# A nanobody against a Streptomyces STAS domain

The target is a STAS domain-containing protein from Streptomyces: MPPSYEPLHVEIVSLRDHVLVRVRGELDCDTGPDLFATLAPLAHHRVELDFSQVHFMDSTGLNILRSQRRASRQAGGDLCLRLYTPPVRRVLDVTRTFDYLTAPCDA

The starting nanobody, numbered sequentially along its chain: EVQLVESGGGLVQPGGSLRLSCAASDYISSFLFVGWYRQAPGKGREFVAAIFSDGGTVYADSVKGRFTISRDNSKNTVYLQMNSLRAEDTAVYYCAALPARYVDRPYWGQGTQVTVSS

Predicted starting complex, target first:
């Protein structure tokens, strides 16, 4: 019997000029597709991510964020990480992606 | 619980066309969007196209001009018309629907295979 994984929960809060996306749970290869599916259609929006309830993130999650920020900027939007936890911060530090992902979204 | 069922996949020659369908067990107008994604063997899942509740559409650059997403609310179905198919379009195609209210996570279909081969 395979182990149960904590589901990833995603809440979209639409503000007039911005989209706030709150994420909760663990971000890994099993839950990453849910986040990817949520963010990919929003590439033309200014998206701010709230990861204050994300207590685990691996390289799959990081790659989703990096790839989506790049894709969003190419489509005329942006994506940035506004809030995060120590485990998430540690992954960003080790991979030297903290400045890139937490830089504020351009208007 | 919403269920999504993809259909319309198959084997087609390069330059050919297919139409994929994503039938939902609930009103598709209640979703923020319904999107198509694809995954080729050995690759990560790739965004293809999405249609939002207001009718707006978004396409990946790789499919613009060749694929058209549309919907029929009376049939609770979203379609992906795929024209000018190429070998690199070969993949399992998945639909996903994102609920409009306090969203937990997308609903996913189980996928339909599209193979472009001579």
């Amino acid at each position: 019997m395979p182990p149960s994984y904590e589901p990833l929960h995603v809440e979209i809060v639409s503000l007039r000029d911005h989209v706030l996306v709150r994420v909760r749970g663990e971000l890994d290869c099993d839950t990453g597709p849910d986040l990817f599916a949520t963010l990919a259609p929003l590439a033309h929006h200014r998206v701010e991510l709230d990861f204050s309830q994300v207590h685990f993130m691996d390289s799959t999650g990081l790659n989703i964020l990096r790839s989506q920020r790049r894709a969003s900027r190419q489509a005329g939007g942006d994506l940035c990480l506004r809030l995060y936890t120590p485990p998430v911060r540690r992954v960003l530090d080790v991979t030297r992606t903290f400045d890139y992902l937490t830089a504020p979204c351009d208007a | 619980e919403v269920q999504l069922v993809e259909s319309g996949g198959g084997l087609v020659q390069p330059g050919g066309s297919l139409r994929l369908s994503c039938a939902a067990s609930d009103y598709i107008s209640s979703f923020l969007f319904v999107g198509w994604y694809r995954q080729a063997p050995g690759k990560g899942r790739e965004f293809v196209a999405a249609i939002f509740s207001d009718g707006g559409t978004v396409y990946a650059d790789s499919v613009k001009g060749r694929f058209t997403i549309s919907r029929d609310n009376s049939k609770n179905t979203v379609y992906l018309q795929m024209n000018s198919l190429r070998a690199e379009d070969t993949a399992v195609y998945y639909c996903a629907a994102l609920p409009a209210r306090y969203v937990d996570r997308p609903y996913w279909g189980q996928g339909t295979q599209v193979t472009v081969s001579s």

Every structure and outcome here is a prediction, and nothing was measured.

## CDR3, between helix and strand

The first mutant, P106A in the binder's CDR3, was a poorer predicted binder than the starting design. The proline had rested against D34 in a target helix, whereas alanine only grazed D34 and A37. The binder's L98 also lost contact with target I12, and its R105 stopped packing against D34. The rigid proline may help hold the loop in place.

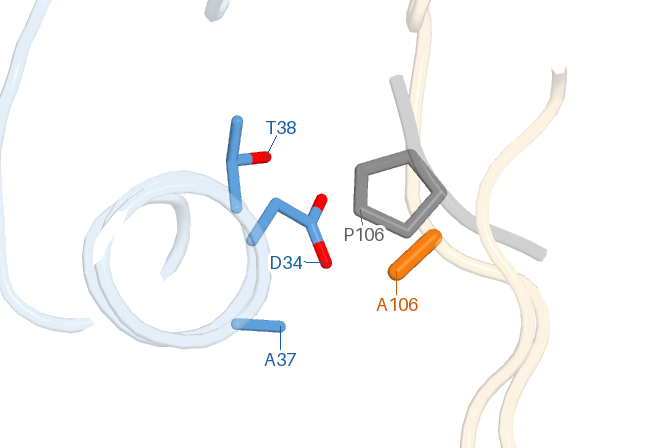
P106A beside target D34, A37 and T38, with the old side chain in gray, the new one in orange and the target's residues in blue. Throughout, dashed lines are the polar contacts of just the one model drawn; the description keeps to bonds found in a majority of the models.

Y102G, also in CDR3, gave a better predicted binder. The tyrosine had hardly reached E11 on a target strand, and glycine made only glancing contact with V10 and E11. The gain came next door, where the binder's V103 now lay against target H9. Shedding a bulky, underused ring perhaps let the loop settle along the strand. This became the best design so far, and later mutants inherited G102.

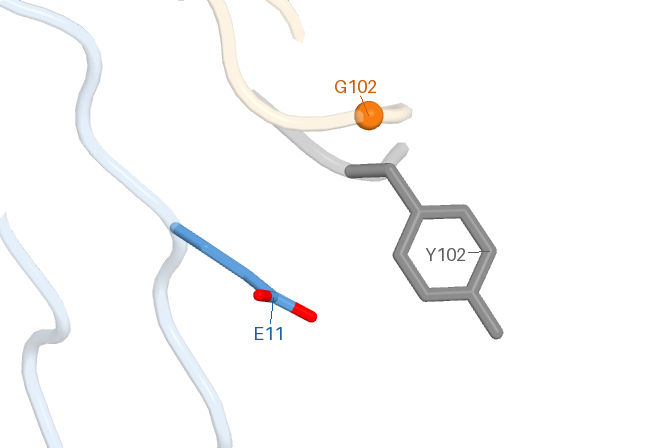
Y102G next to target E11.

## CDR2 and CDR1 around the target's P41

With A50I in CDR2, the design was a far poorer predicted binder than the best so far. Alanine's methyl group had sat against P41, in the target loop just past the helix, and the mutant could not be placed reliably on the target. There is probably no room here for a larger, branched side chain.

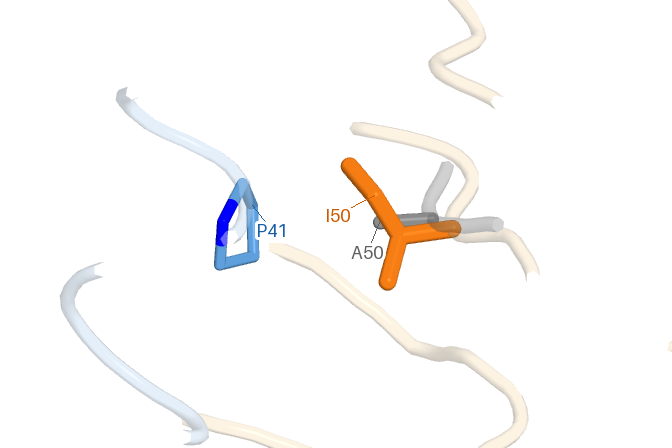
A50I beside target P41.

Nearby in CDR2, F52L made a poorer predicted binder. Phenylalanine had covered target P41 and L42, but leucine let go of both and merely brushed H45. Leucine is hydrophobic too, so the reach and flat face of the ring seem to be what mattered.

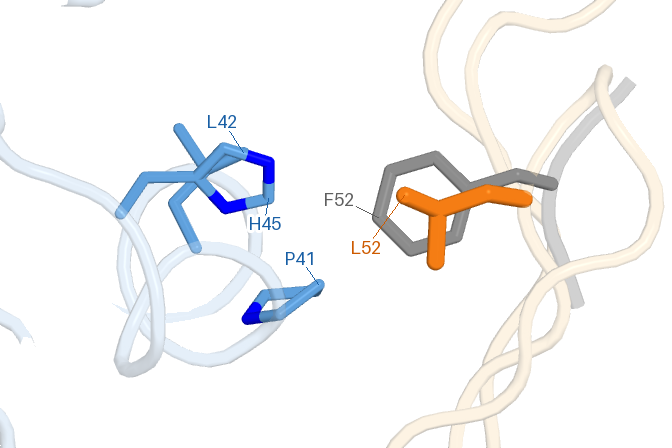
F52L with target P41, L42 and H45.

Combining F33L in CDR1 with F52I and V58M in CDR2 produced a far poorer predicted binder. F33 had spanned target T38 and P41, and leucine kept only P41. I52 found no lasting partner, while residue 58 moved from target H44 to P41. The binder's L98 picked up target A37 and T38, but its V103 left H9. Losing both rings around P41 is a plausible cause, though this mutant alone could not separate the changes.

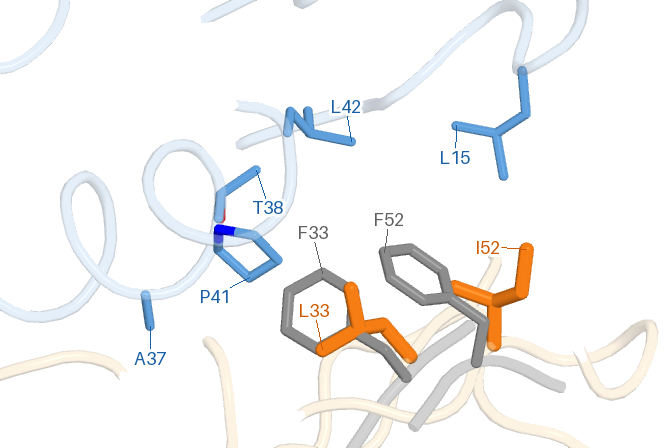
F33L and F52I near target A37, T38, P41 and L42.

The next mutant joined F33V and F52L to L98H in CDR3, and it was also a far poorer predicted binder. The original residues had supplied nonpolar contact with target T38, P41, L42 and I12. No trustworthy complex emerged for their replacements. F52L had already been costly alone, and shrinking F33 or making residue 98 more polar may have added to the cost.

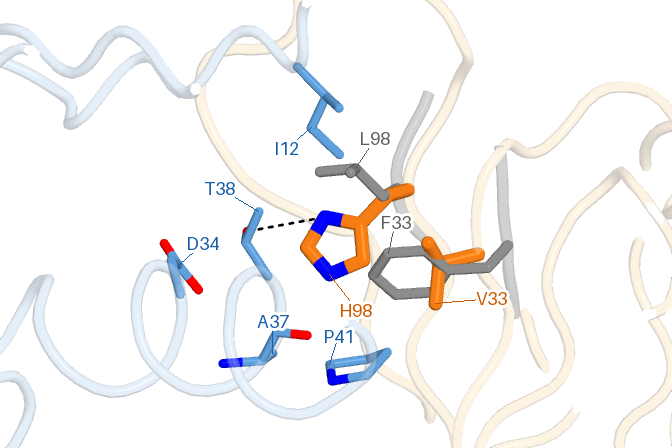
L98H and F33V with target I12, T38 and P41.

## The helix face and its neighbors

P106H in CDR3 was a poorer predicted binder. Histidine kept the proline's contact with target D34 and added hydrogen bonds to the D34 backbone and to T38. The binder's V103 and D104 also formed new hydrogen bonds, to target V10 and H9 respectively. However, V103 no longer packed against H9, nor R105 against D34. The extra polar contacts apparently did not make up for losing the proline and the fit around it.

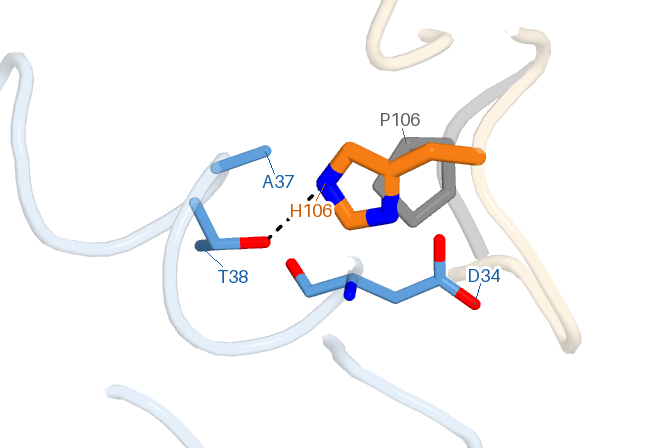
P106H beside target D34, A37 and T38.

A far poorer predicted binder came from L32F and F33L in CDR1 together with A50L in CDR2. L32 had touched target I12, while F33 and A50 both met P41. The mutant's position on the target was too uncertain to read new contacts. Crowding at residue 50 would fit the A50I result, but either CDR1 change could have contributed.

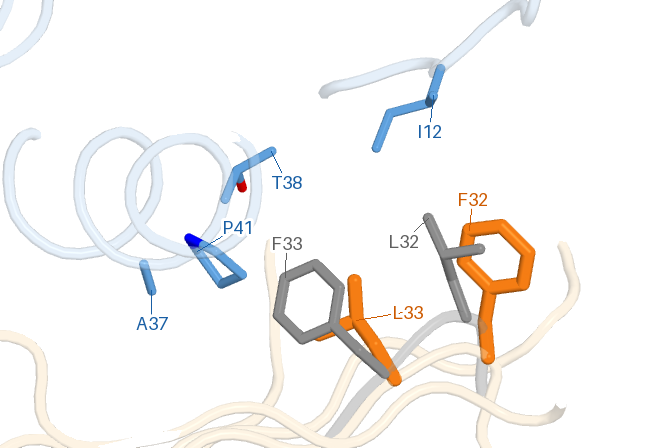
F33L and L32F near target I12, T38 and P41, with the mutant laid onto the earlier design's pose.

F33Y in CDR1, with R105N and P106N in CDR3, likewise gave a far poorer predicted binder. No convincing binding mode was found. The changes added a hydroxyl to the ring that had faced target T38 and P41, removed the proline beside D34, and took away the positive charge of the R105 salt bridge to D34. Any of these might have mattered.

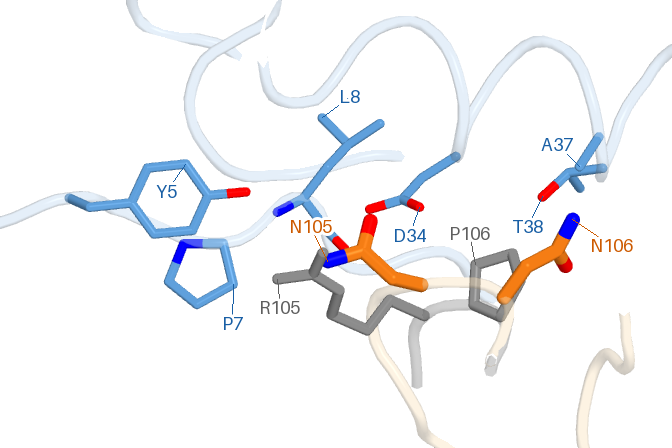
R105N and P106N near target P7, D34 and T38, superimposed on the earlier design's pose.

L98K in CDR3 left the design about as good a predicted binder as the best so far. Leucine's nonpolar contact with target I12 gave way to a hydrogen bond from lysine to the backbone of V10. A strand's exposed carbonyls suit a long, flexible donor, and the exchange appears to have been roughly even. L98 was kept.

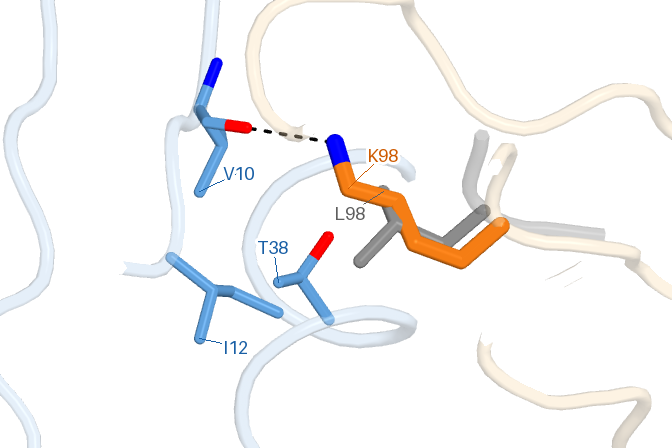
L98K with target V10, I12 and T38.

The mutant carrying L32Q and F33Y in CDR1 and P106L in CDR3 was a far poorer predicted binder. The old side chains had touched target I12, T38, P41 and D34, and the new design had no dependable placement. Both CDR1 changes brought polar groups to largely nonpolar contacts, but the loss of the proline was another possible cause.

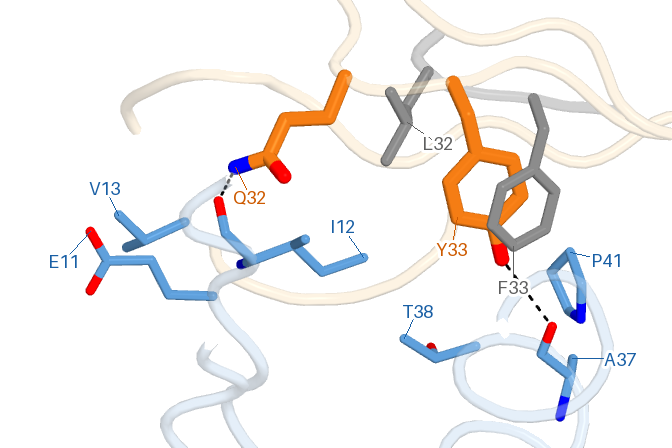
F33Y and L32Q near target I12, T38 and P41.

On its own, P106K in CDR3 yielded a far poorer predicted binder. A lysine might seem a natural partner for the acidic target D34, which the proline had touched, yet no reliable complex was predicted. Taken with the alanine and histidine results, this suggests that proline's compact shape and backbone restraint count for more here than charge pairing.

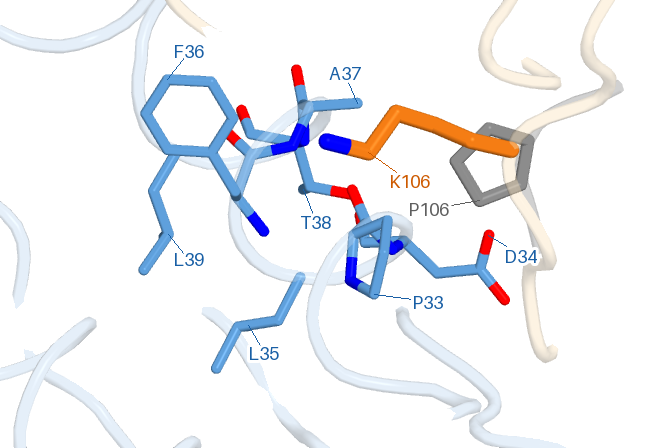
P106K beside target D34, A37 and T38, laid onto the earlier design's pose.

## The loop from P41 to H45

F52I, this time alone in CDR2, was a far poorer predicted binder. Where phenylalanine had lain across target P41 and L42, isoleucine held no consistent contact. It branches close to the backbone and probably cannot reach the same surface. This change could by itself account for much of the loss when it accompanied F33L and V58M.

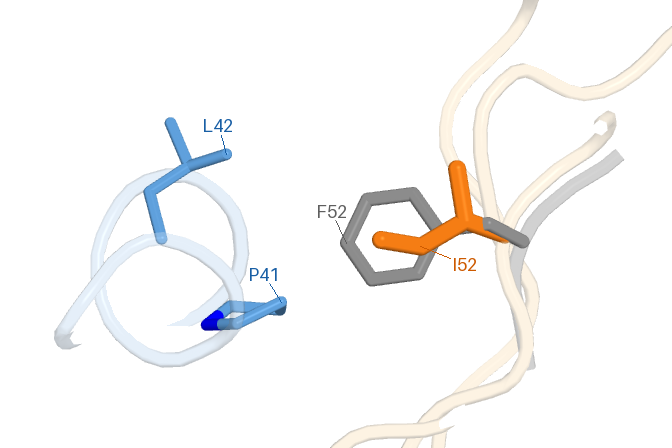
F52I with target P41 and L42.

F52P also made a far poorer predicted binder. Proline only skimmed target P41 and gave up L42 entirely. It is much shorter than phenylalanine and may also distort CDR2. All the single substitutions here pointed toward a need for a large ring.

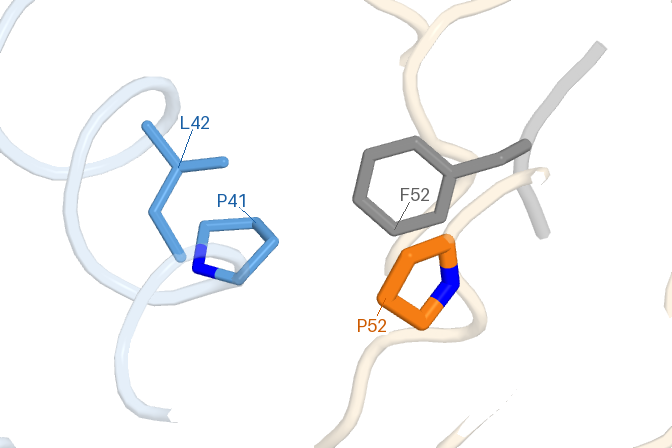
F52P with target P41 and L42.

Further along CDR2, V58D resulted in a poorer predicted binder. Valine had leaned against target H44, and aspartate formed a hydrogen bond with that histidine instead. Stripping water from a carboxylate is costly, and the new bond may not have repaid it.

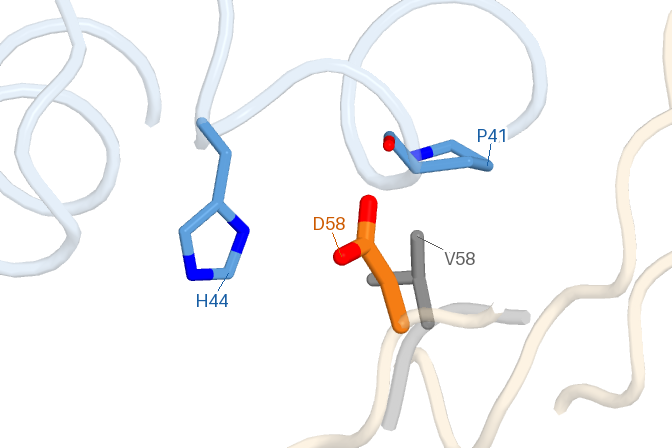
V58D beside target P41 and H44.

## Along the strand from H9 to S14

F52L in CDR2, combined with D104I and P106Y in CDR3, gave a far poorer predicted binder. D104 had made a backbone-to-backbone hydrogen bond with target V10, while F52 had covered P41 and L42 and P106 had met D34. The mutant could not be positioned with confidence. Because changes at residues 52 and 106 had already been unfavorable alone, this said little about D104I.

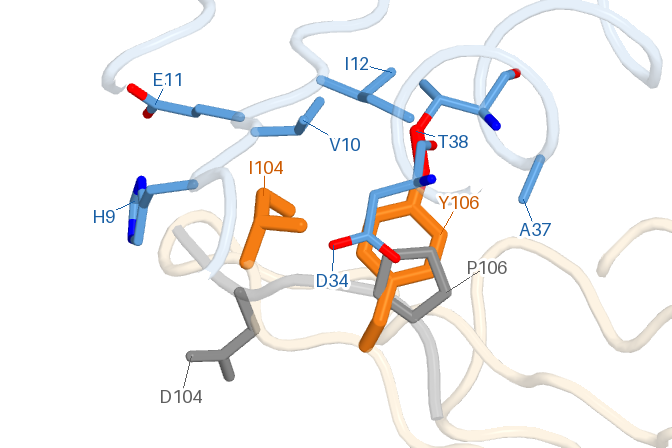
P106Y and D104I near target H9, V10, D34 and T38.

With L32Y in CDR1, V58S in CDR2 and G102P in CDR3, the design was neither a better nor a poorer predicted binder to any clear degree. Tyrosine kept leucine's contact with target I12, serine traded H44 for a hydrogen bond to the P41 backbone, and proline settled against H9 and E11, where glycine had offered little. The binder's F52 reached target H45 and its D104 reached P7, while V103 exchanged its H9 contact for a backbone bond with V10. Gains and losses may have cancelled, and the changes were not kept.

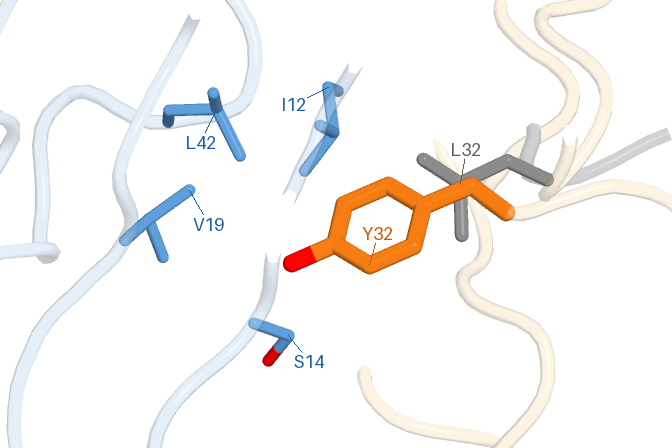
L32Y, from the combined mutant, with target I12, S14, V19 and L42.

L32Y by itself was a better predicted binder. The CDR1 ring held on to target I12, and its hydroxyl now formed a hydrogen bond with S14. Tyrosine seems suited to this spot, where a hydrophobic side chain lies near a polar one. The binder's F52 gained target H45, although R105 stopped packing against D34. The result suggests that V58S, G102P or both had offset the benefit in the previous mutant. Y32 joined G102 in the best design so far.

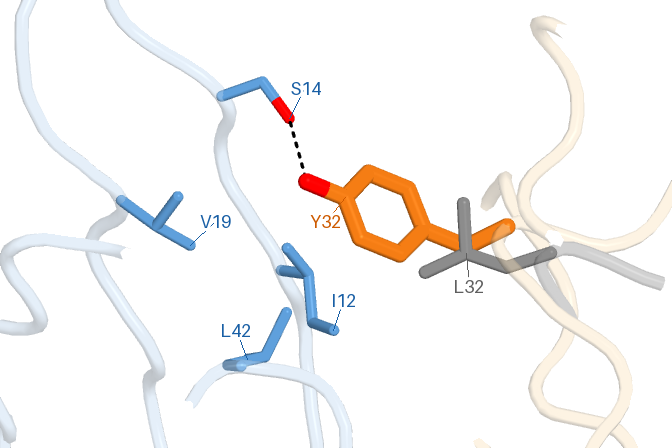
L32Y alone, with target I12, S14, V19 and L42.

Making P99R, V103F and D104N together in CDR3 produced a better predicted binder than that design. Residue 99 had no persistent target contact before or after, and N104 preserved the backbone bond to target V10. V103 had touched target H9 and E11, and phenylalanine extended this to V10 and to R22 and R24 on another strand. The binder's R105 gained H9, while F52 lost H45. An aromatic ring can lie well against histidine and arginine side chains, making F103 a plausible source of the gain, but none of the changes was tested alone. All were kept.

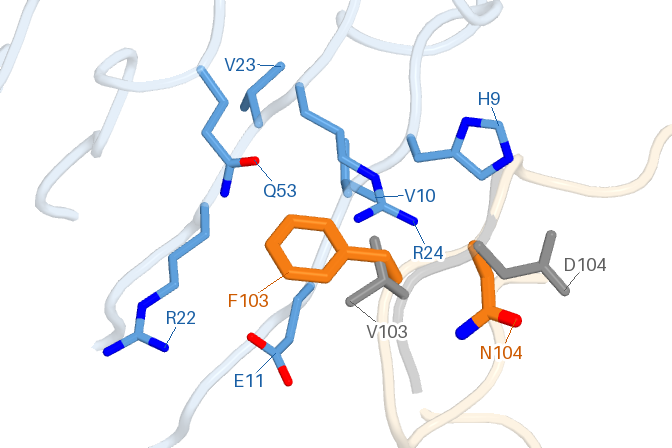
V103F and D104N with target H9, V10, E11, R22 and R24.

## The whole interface

The best design overall carried L32Y, P99R, Y102G, V103F and D104N. It was a far better predicted binder than the start, and its interface was modelled with confidence.

Its sequence: EVQLVESGGGLVQPGGSLRLSCAASDYISSFYFVGWYRQAPGKGREFVAAIFSDGGTVYADSVKGRFTISRDNSKNTVYLQMNSLRAEDTAVYYCAALRARGFNRPYWGQGTQVTVSS

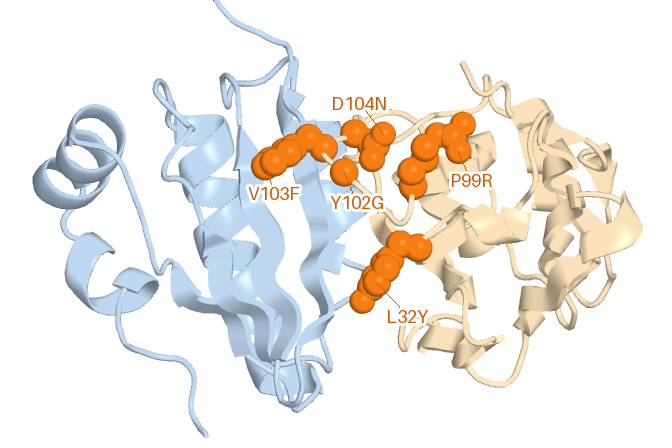
The final complex, with the target in pale blue, the binder in pale orange and the side chains that differ from the start as orange spheres.

The predictions favor a close, mostly aromatic fit around the target's helix and P41. The binder's F33, F47, A50, F52 and V58 all met P41, while framework Y37 and W108 lay against the helix, hydrogen-bonding to the A37 backbone and to D34, respectively. Residue 52 did best as phenylalanine, 50 as a small alanine and 106 as proline, beside the R105 salt bridge to target D34. Keeping F33 looks prudent, though it was only changed in combinations.

Along the target's strands, the predictions favor tyrosine at binder position 32 to reach I12 and S14, and glycine over tyrosine at 102. The best design also had a backbone bond from residue 104 to target V10 and a broad ring at 103, the latter supported only as part of a group. Position 98 accepted leucine or lysine.

The predictions argue against bulk at binder position 50, aliphatic replacements at 52, aspartate at 58 and giving up the proline at 106, even for new hydrogen bonds.